Minibinder variants against protein rep

Target, bacterial protein rep: MVVDYPSSRWLFLTLTVRNCEIGELGTVLTAMNAAFKRMEKRKELSPVQGWIRATEVTRGKDGSAHPHFHCLLMVQPSWFKGKNYVKHERWVELWRDCLRVNYEPNIDIR

Starting binder: QTLEEAIREAFPVLLPAIGGDLKSMEVRRPDPDTLRVILRIRLPDGRIVTIEASYRLDDDDDDDDDDELSPEDRAGLQALVKMAEKLYEILQ

The two are predicted to dock like this:
Amino acid sequence: MVVDYPSSRWLFLTLTVRNCEIGELGTVLTAMNAAFKRMEKRKELSPVQGWIRATEVTRGKDGSAHPHFHCLLMVQPSWFKGKNYVKHERWVELWRDCLRVNYEPNIDIR
Amino acid sequence: QTLEEAIREAFPVLLPAIGGDLKSMEVRRPDPDTLRVILRIRLPDGRIVTIEASYRLDDDDDDDDDDELSPEDRAGLQALVKMAEKLYEILQ
Repeated sequence: MVVDYPSSRWLFLTLTVRNCEIGELGTVLTAMNAAFKRMEKRKELSPVQGWIRATEVTRGKDGSAHPHFHCLLMVQPSWFKGKNYVKHERWVELWRDCLRVNYEPNIDIR
Repeated sequence: QTLEEAIREAFPVLLPAIGGDLKSMEVRRPDPDTLRVILRIRLPDGRIVTIEASYRLDDDDDDDDDDELSPEDRAGLQALVKMAEKLYEILQ
């Protein structure tokens, strides 16, 4: 049986945290994984049928680490057009709250 | 054929397209409704990336046939492969 998703919509998210020292990277990545698991369970994400996530770490000019999640979410098209549409500002709030930090993390949505 | 075996066969086909070398693969079903795959891949530039994918299955699967994937498992596998192909296209 061939699964066909011609009506599915794709949302591409880049979720970040502020730069950290290289020695902190393991702890920060663990925290990001836990935060993503909390976000995955939020009501706003209940219409997400599936996702794929890649972890990337880049270096800042000062030698610090800048970890990211690149996420592709598969969603039904009507979900994002209705009352449940999640704007960029709400994504920032969700990620910040799930990370449990007191700064606003950067998020890119495409 | 088991679901894990089918996944192990499907995902390495994607690796040449991204130029990566598979370091590890873990397949989990954290609950009856969820299929999850975790890959660790070494890219040509030496970086190690972790790719995790998740797909919600229809949980009506009651198939005990050892030689065939259930329709739900086959649909989940196809969805995971499609998501991986899509992510690869976006990250190019």

All structures and outcomes here came from computational prediction, and binding was never measured.

1. The binder mutations A53->P and Q78->R ranked lower than the starting design, the initial reference. A53, in binder strand 3, had rested against target I52, and Q78, in helix 2, against target V3. The variant could not be placed reliably on the target. Proline lacks a backbone NH and may have distorted the strand, although neither mutation was tested alone.

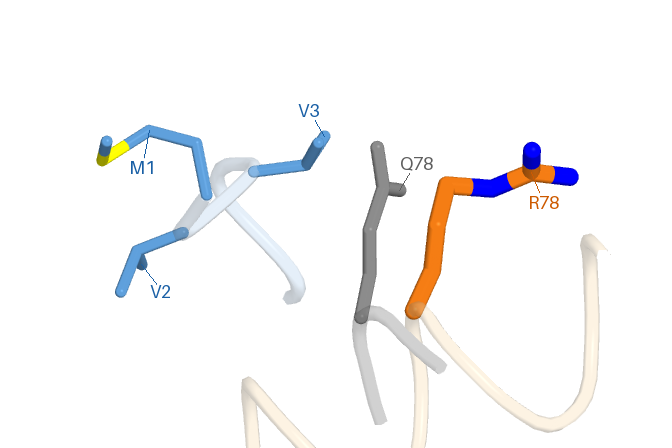
Binder Q78->R near target M1, V2 and V3, with the old side chain gray, the new one orange and target residues blue, as in all close-ups. In every panel, a dashed line is a polar contact in that particular model; the text counts only contacts that most of the models share.

2. E52->Q with A53->Q ranked far lower. Binder E52 had lain against target W51 and held target R53 through both a backbone hydrogen bond and a salt bridge. The variant's binding mode was uncertain. It had lost that charge and put a longer, polar side chain beside hydrophobic target I52, and either could have contributed.

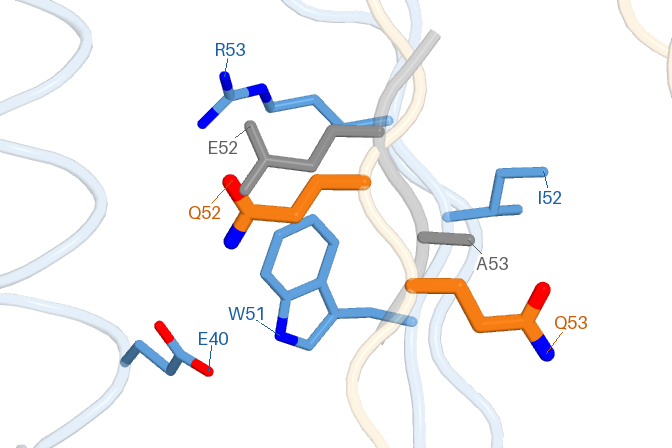
E52->Q and A53->Q laid onto the earlier design's pose, with target E40, W51, I52 and R53.

3. The variant carrying Y55->F and K86->R was predicted to bind more weakly. Y55, in strand 3, had hydrogen-bonded to target Y5 and nestled against Y5, Q49 and M74, while K86, in helix 2, had touched target W10 and L72. No dependable arrangement emerged. Losing the hydroxyl or adding arginine's bulkier tip might have been responsible.

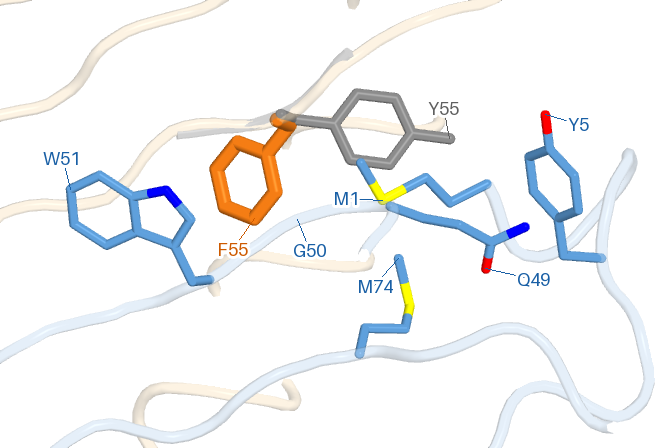
Y55->F with target M1, Y5, Q49, G50, W51 and M74.

4. Combining T50->W with Y55->T gave a far lower rank. Binder T50 had paired its backbone with target T55. The complex was too uncertain to read, but threonine probably could not fill the space of the binder's Y55 ring, and tryptophan may have crowded the paired strands.

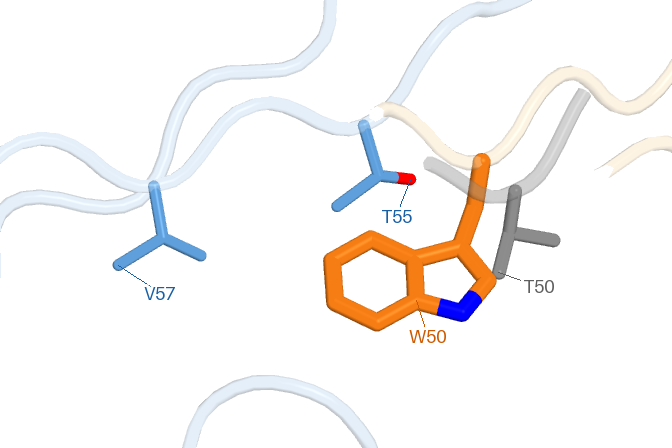
T50->W with target T55 and V57.

5. E52->P plus R56->N was predicted to bind much more weakly. R56, in strand 3, had hydrogen-bonded to the backbone of target loop residues S46 and V48 and paired with target Q49. The model settled on no clear placement. Proline could not donate a backbone hydrogen bond to target R53, and asparagine was probably too short to reach the loop.

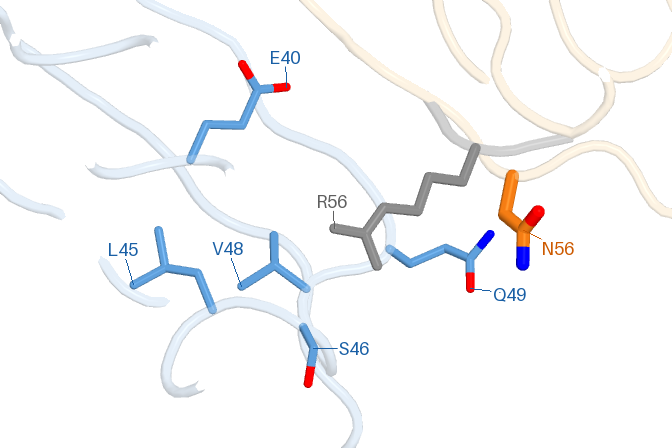
R56->N laid onto the earlier design's pose, with target E40, L45, S46, V48 and Q49.

6. R74->L, in helix 2, ranked lower. The arginine had only grazed target M1, and leucine made no lasting contact. Farther along the helix, binder L87 lost touch with target F12, which hinted at a shift in seating, though the local contacts did not explain the result.

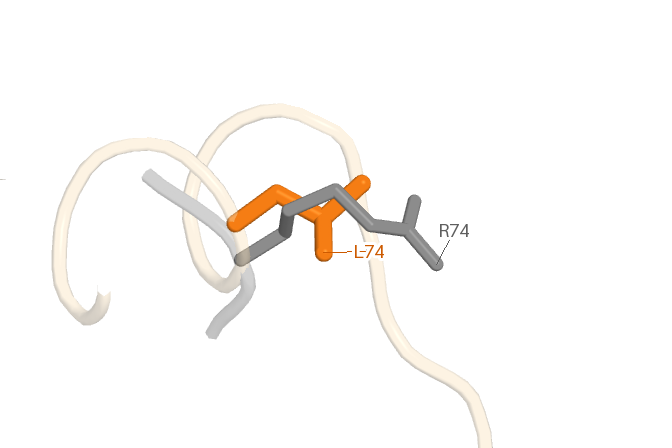
R74->L, with the old binder laid onto the new pose and no target residue close enough to draw.

7. With E52->S and I90->V, the rank was about unchanged. Serine kept the contact with target W51 and the backbone bond to target R53, but not the salt bridge. Valine, in helix 2, still met target F12. The salt bridge therefore seemed dispensable, making A53->Q the likelier problem in variant 2.

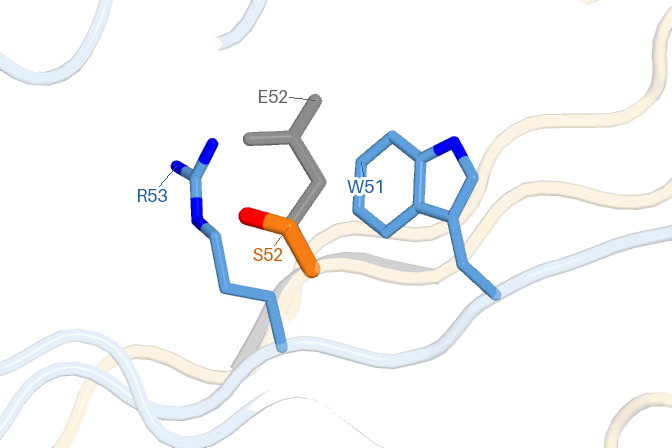
E52->S with target W51 and R53.

8. R56->Q together with K86->D ranked lower. No trustworthy complex was obtained. Glutamine may have failed to reproduce arginine's bonds to the backbone of target S46 and V48, while short, charged aspartate seemed a poor substitute for lysine's long aliphatic stem against target W10 and L72.

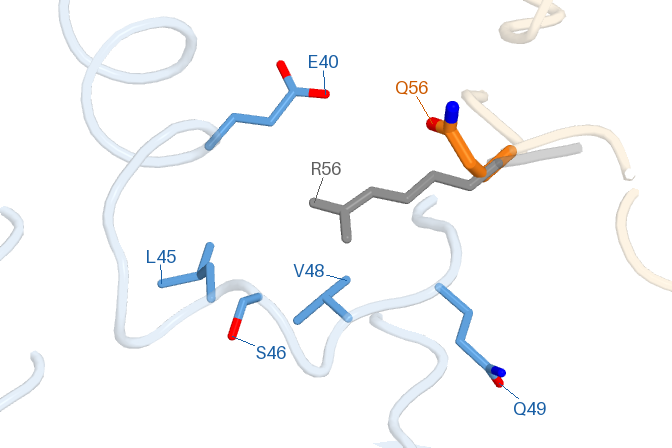
R56->Q with target E40, L45, S46, V48 and Q49.

9. Y55->F paired with R56->Q was predicted to bind far more weakly, again without a well-defined position on the target. The pair removed both the hydroxyl near target Y5 and the guanidinium near the target loop. Each mutation had appeared in a lower-ranked variant, suggesting that this end of strand 3 was sensitive.

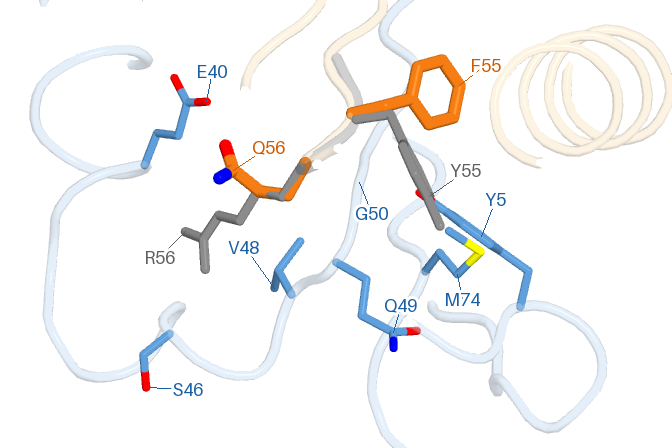
R56->Q and Y55->F with target Y5, E40, S46, V48, Q49, G50 and M74.

10. A84->S, in helix 2, left the rank essentially level. Both small side chains only brushed target I52, so the added hydroxyl apparently mattered little. Binder A79 lost its contact with target Y5 at no evident cost.

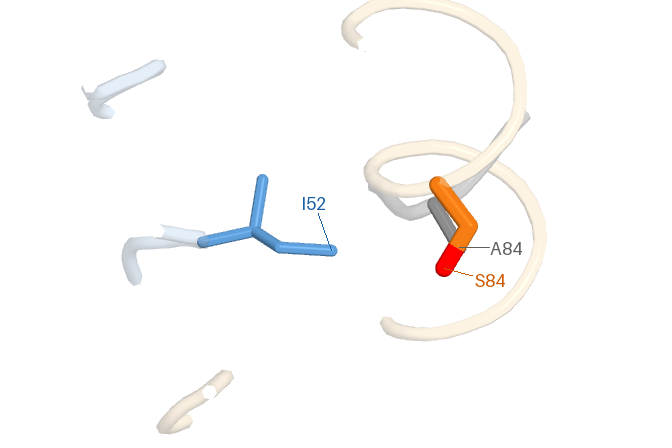
A84->S with target I52.

11. P71->A made no appreciable difference to predicted binding. Neither residue at this helix 2 position engaged the target consistently, which fitted the neutral result.

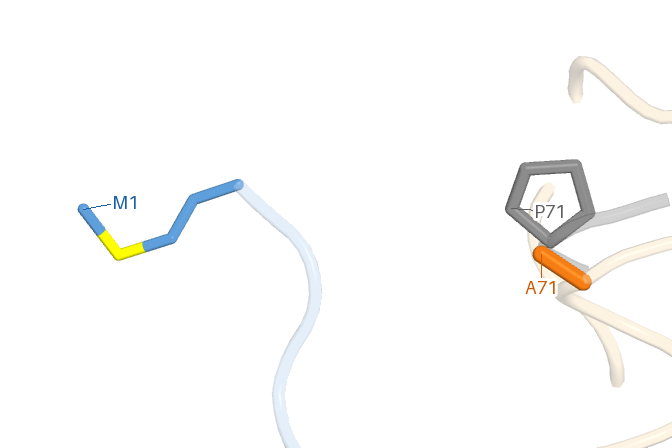
P71->A with target M1.

12. A53->V with L80->M was predicted to bind more tightly and became the reference. Valine kept alanine's contact with target I52. L80, in helix 2, had made no persistent contact, whereas methionine reached target W10, G50, W51, I52 and M74. Binder R36 gained contact with target W51, and A84 with target I52; binder I51 and M83 left I52, and A79 left target Y5. Flexible, unbranched methionine plausibly fitted this hydrophobic patch better, but its share could not be separated from valine's.

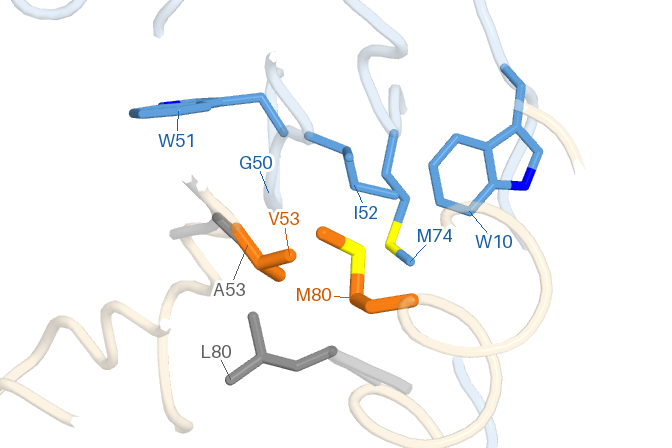
L80->M and A53->V with target W10, G50, W51, I52 and M74.

13. E72->M ranked about the same as the new reference. The glutamate, in helix 2, had only skimmed target V3. Methionine lay against target Y5 and P6, while binder L91 lost target H70, so the added contact brought no net benefit.

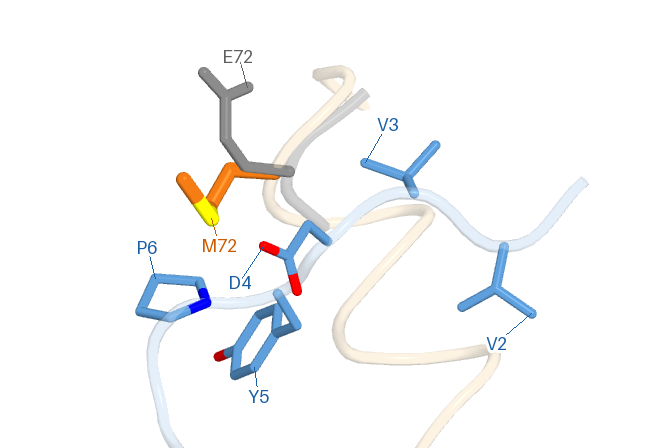
E72->M with target V2, V3, D4, Y5 and P6.

14. E72->R ranked higher and was carried forward. Arginine also leaned on target Y5 and P6, although binder Y55 lost its contact with target Q49 and R56 lost a hydrogen bond to it. Since methionine had reached the same residues, packing alone did not explain the gain. A positive charge near the ring of target Y5 or acidic D4 may have helped, but no salt bridge was seen.

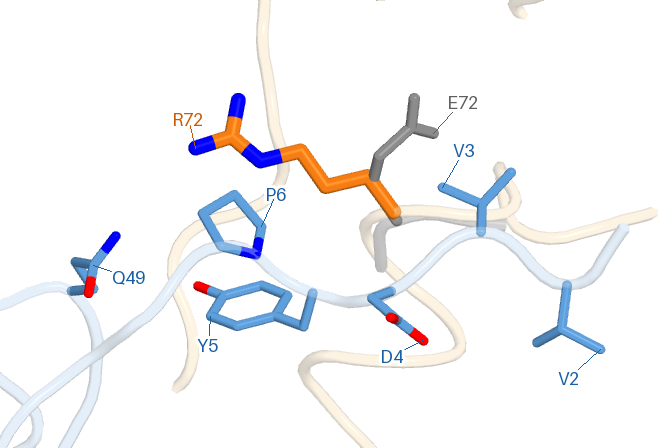
E72->R with target V2, V3, D4, Y5, P6 and Q49.

15. The variant with T50->V and D58->L was predicted to bind more weakly. Valine preserved the backbone pairing with target T55, and leucine, replacing a loop aspartate with no stable contact, reached target Y5. These contacts offered no reason for the decline.

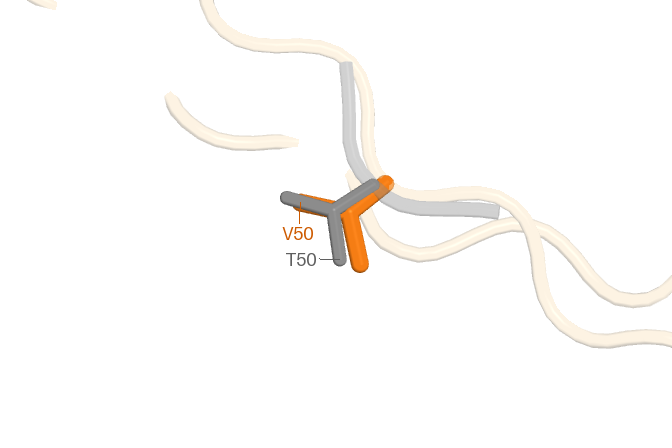
T50->V, with no target residue near enough to draw.

16. D58->L with D66->P ranked level with the reference. Leucine now touched target Q49, while loop position 66 stayed clear of the target before and after. The comparison cast suspicion on T50->V in variant 15, although proline could have masked a cost of leucine here.

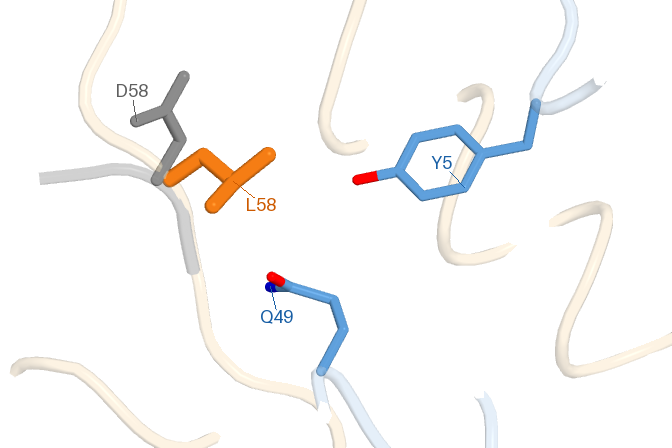
D58->L with target Y5 and Q49.

17. A79->E and I90->Y, both in helix 2, ranked higher and joined the reference. A79 had scarcely reached target W10, whereas glutamate lay along W10 and M74, presumably using its aliphatic stem. I90 had by then no consistent contact; tyrosine settled against target F12 and H70 and hydrogen-bonded to target R110. Binder L87 regained target F12, and Y55 lost target M74. The longer side chains probably extended the helix's coverage, but neither was tested separately.

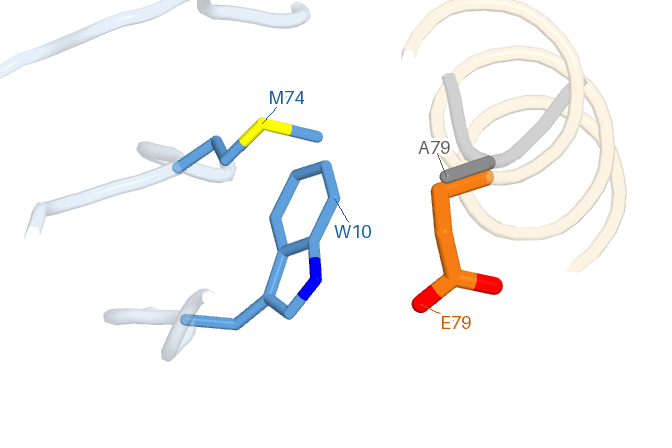
A79->E with target W10 and M74.

18. S54->A with A84->T left predicted binding much as it was, and the reference stood. Alanine, in strand 3, retained both the backbone bond and the packing with target W51, so the serine hydroxyl appeared unnecessary. Threonine made only slight contact with target I52, where A84 had sat more closely.

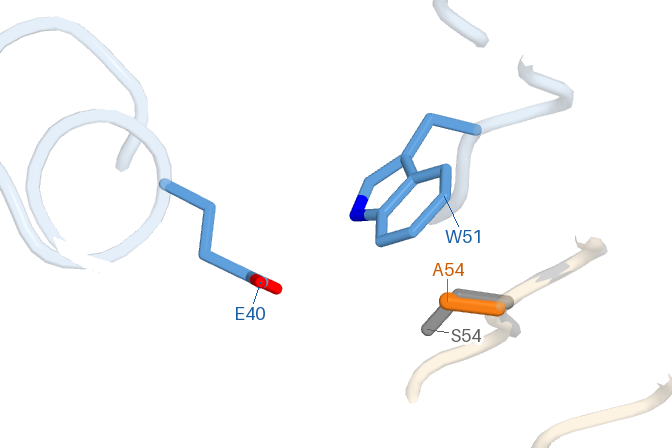
S54->A with target E40 and W51.

The best design was variant 17, carrying A53->V, E72->R, A79->E, L80->M and I90->Y. It ranked far higher than the start, and its interface was predicted with confidence.

Final binder: QTLEEAIREAFPVLLPAIGGDLKSMEVRRPDPDTLRVILRIRLPDGRIVTIEVSYRLDDDDDDDDDDELSPRDRAGLQEMVKMAEKLYEYLQ

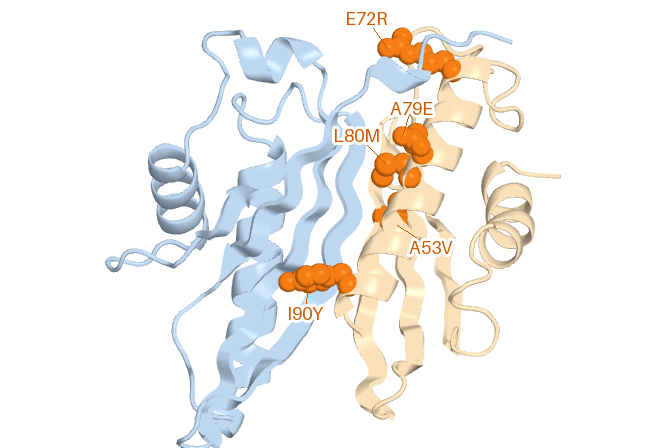
The final complex, with the target pale blue, the binder pale orange and side chains that differ from the start as orange spheres.

The predictions favored a binder that paired a strand with the target's Q49 to T55 strand, through the backbones of binder positions 50, 52, 54 and 56. Serine sufficed at 52 and alanine at 54. Position 53 suited a small hydrophobic residue against target I52, and 56 an arginine reaching the backbone of target S46 and V48. Binder R36 and R47 added salt bridges to target E40 and E56.

They also favored a helix covering the target's hydrophobic sheet. The best combination had methionine at 80 against target W10, W51, I52 and M74, supported by binder E79, M83, a small residue at 84, L87 and L91. Tyrosine at 90 offered a ring for target F12 and H70 and a hydroxyl for target R110. Beside target Y5, arginine at 72 was preferred to glutamate or methionine.

The predictions argued against replacing binder R74 with leucine and, from paired mutations only, against proline in strand 3, glutamine at 53, shortening R56, and replacing T50, Y55 or K86, even though the last two made no steady contact in the final model.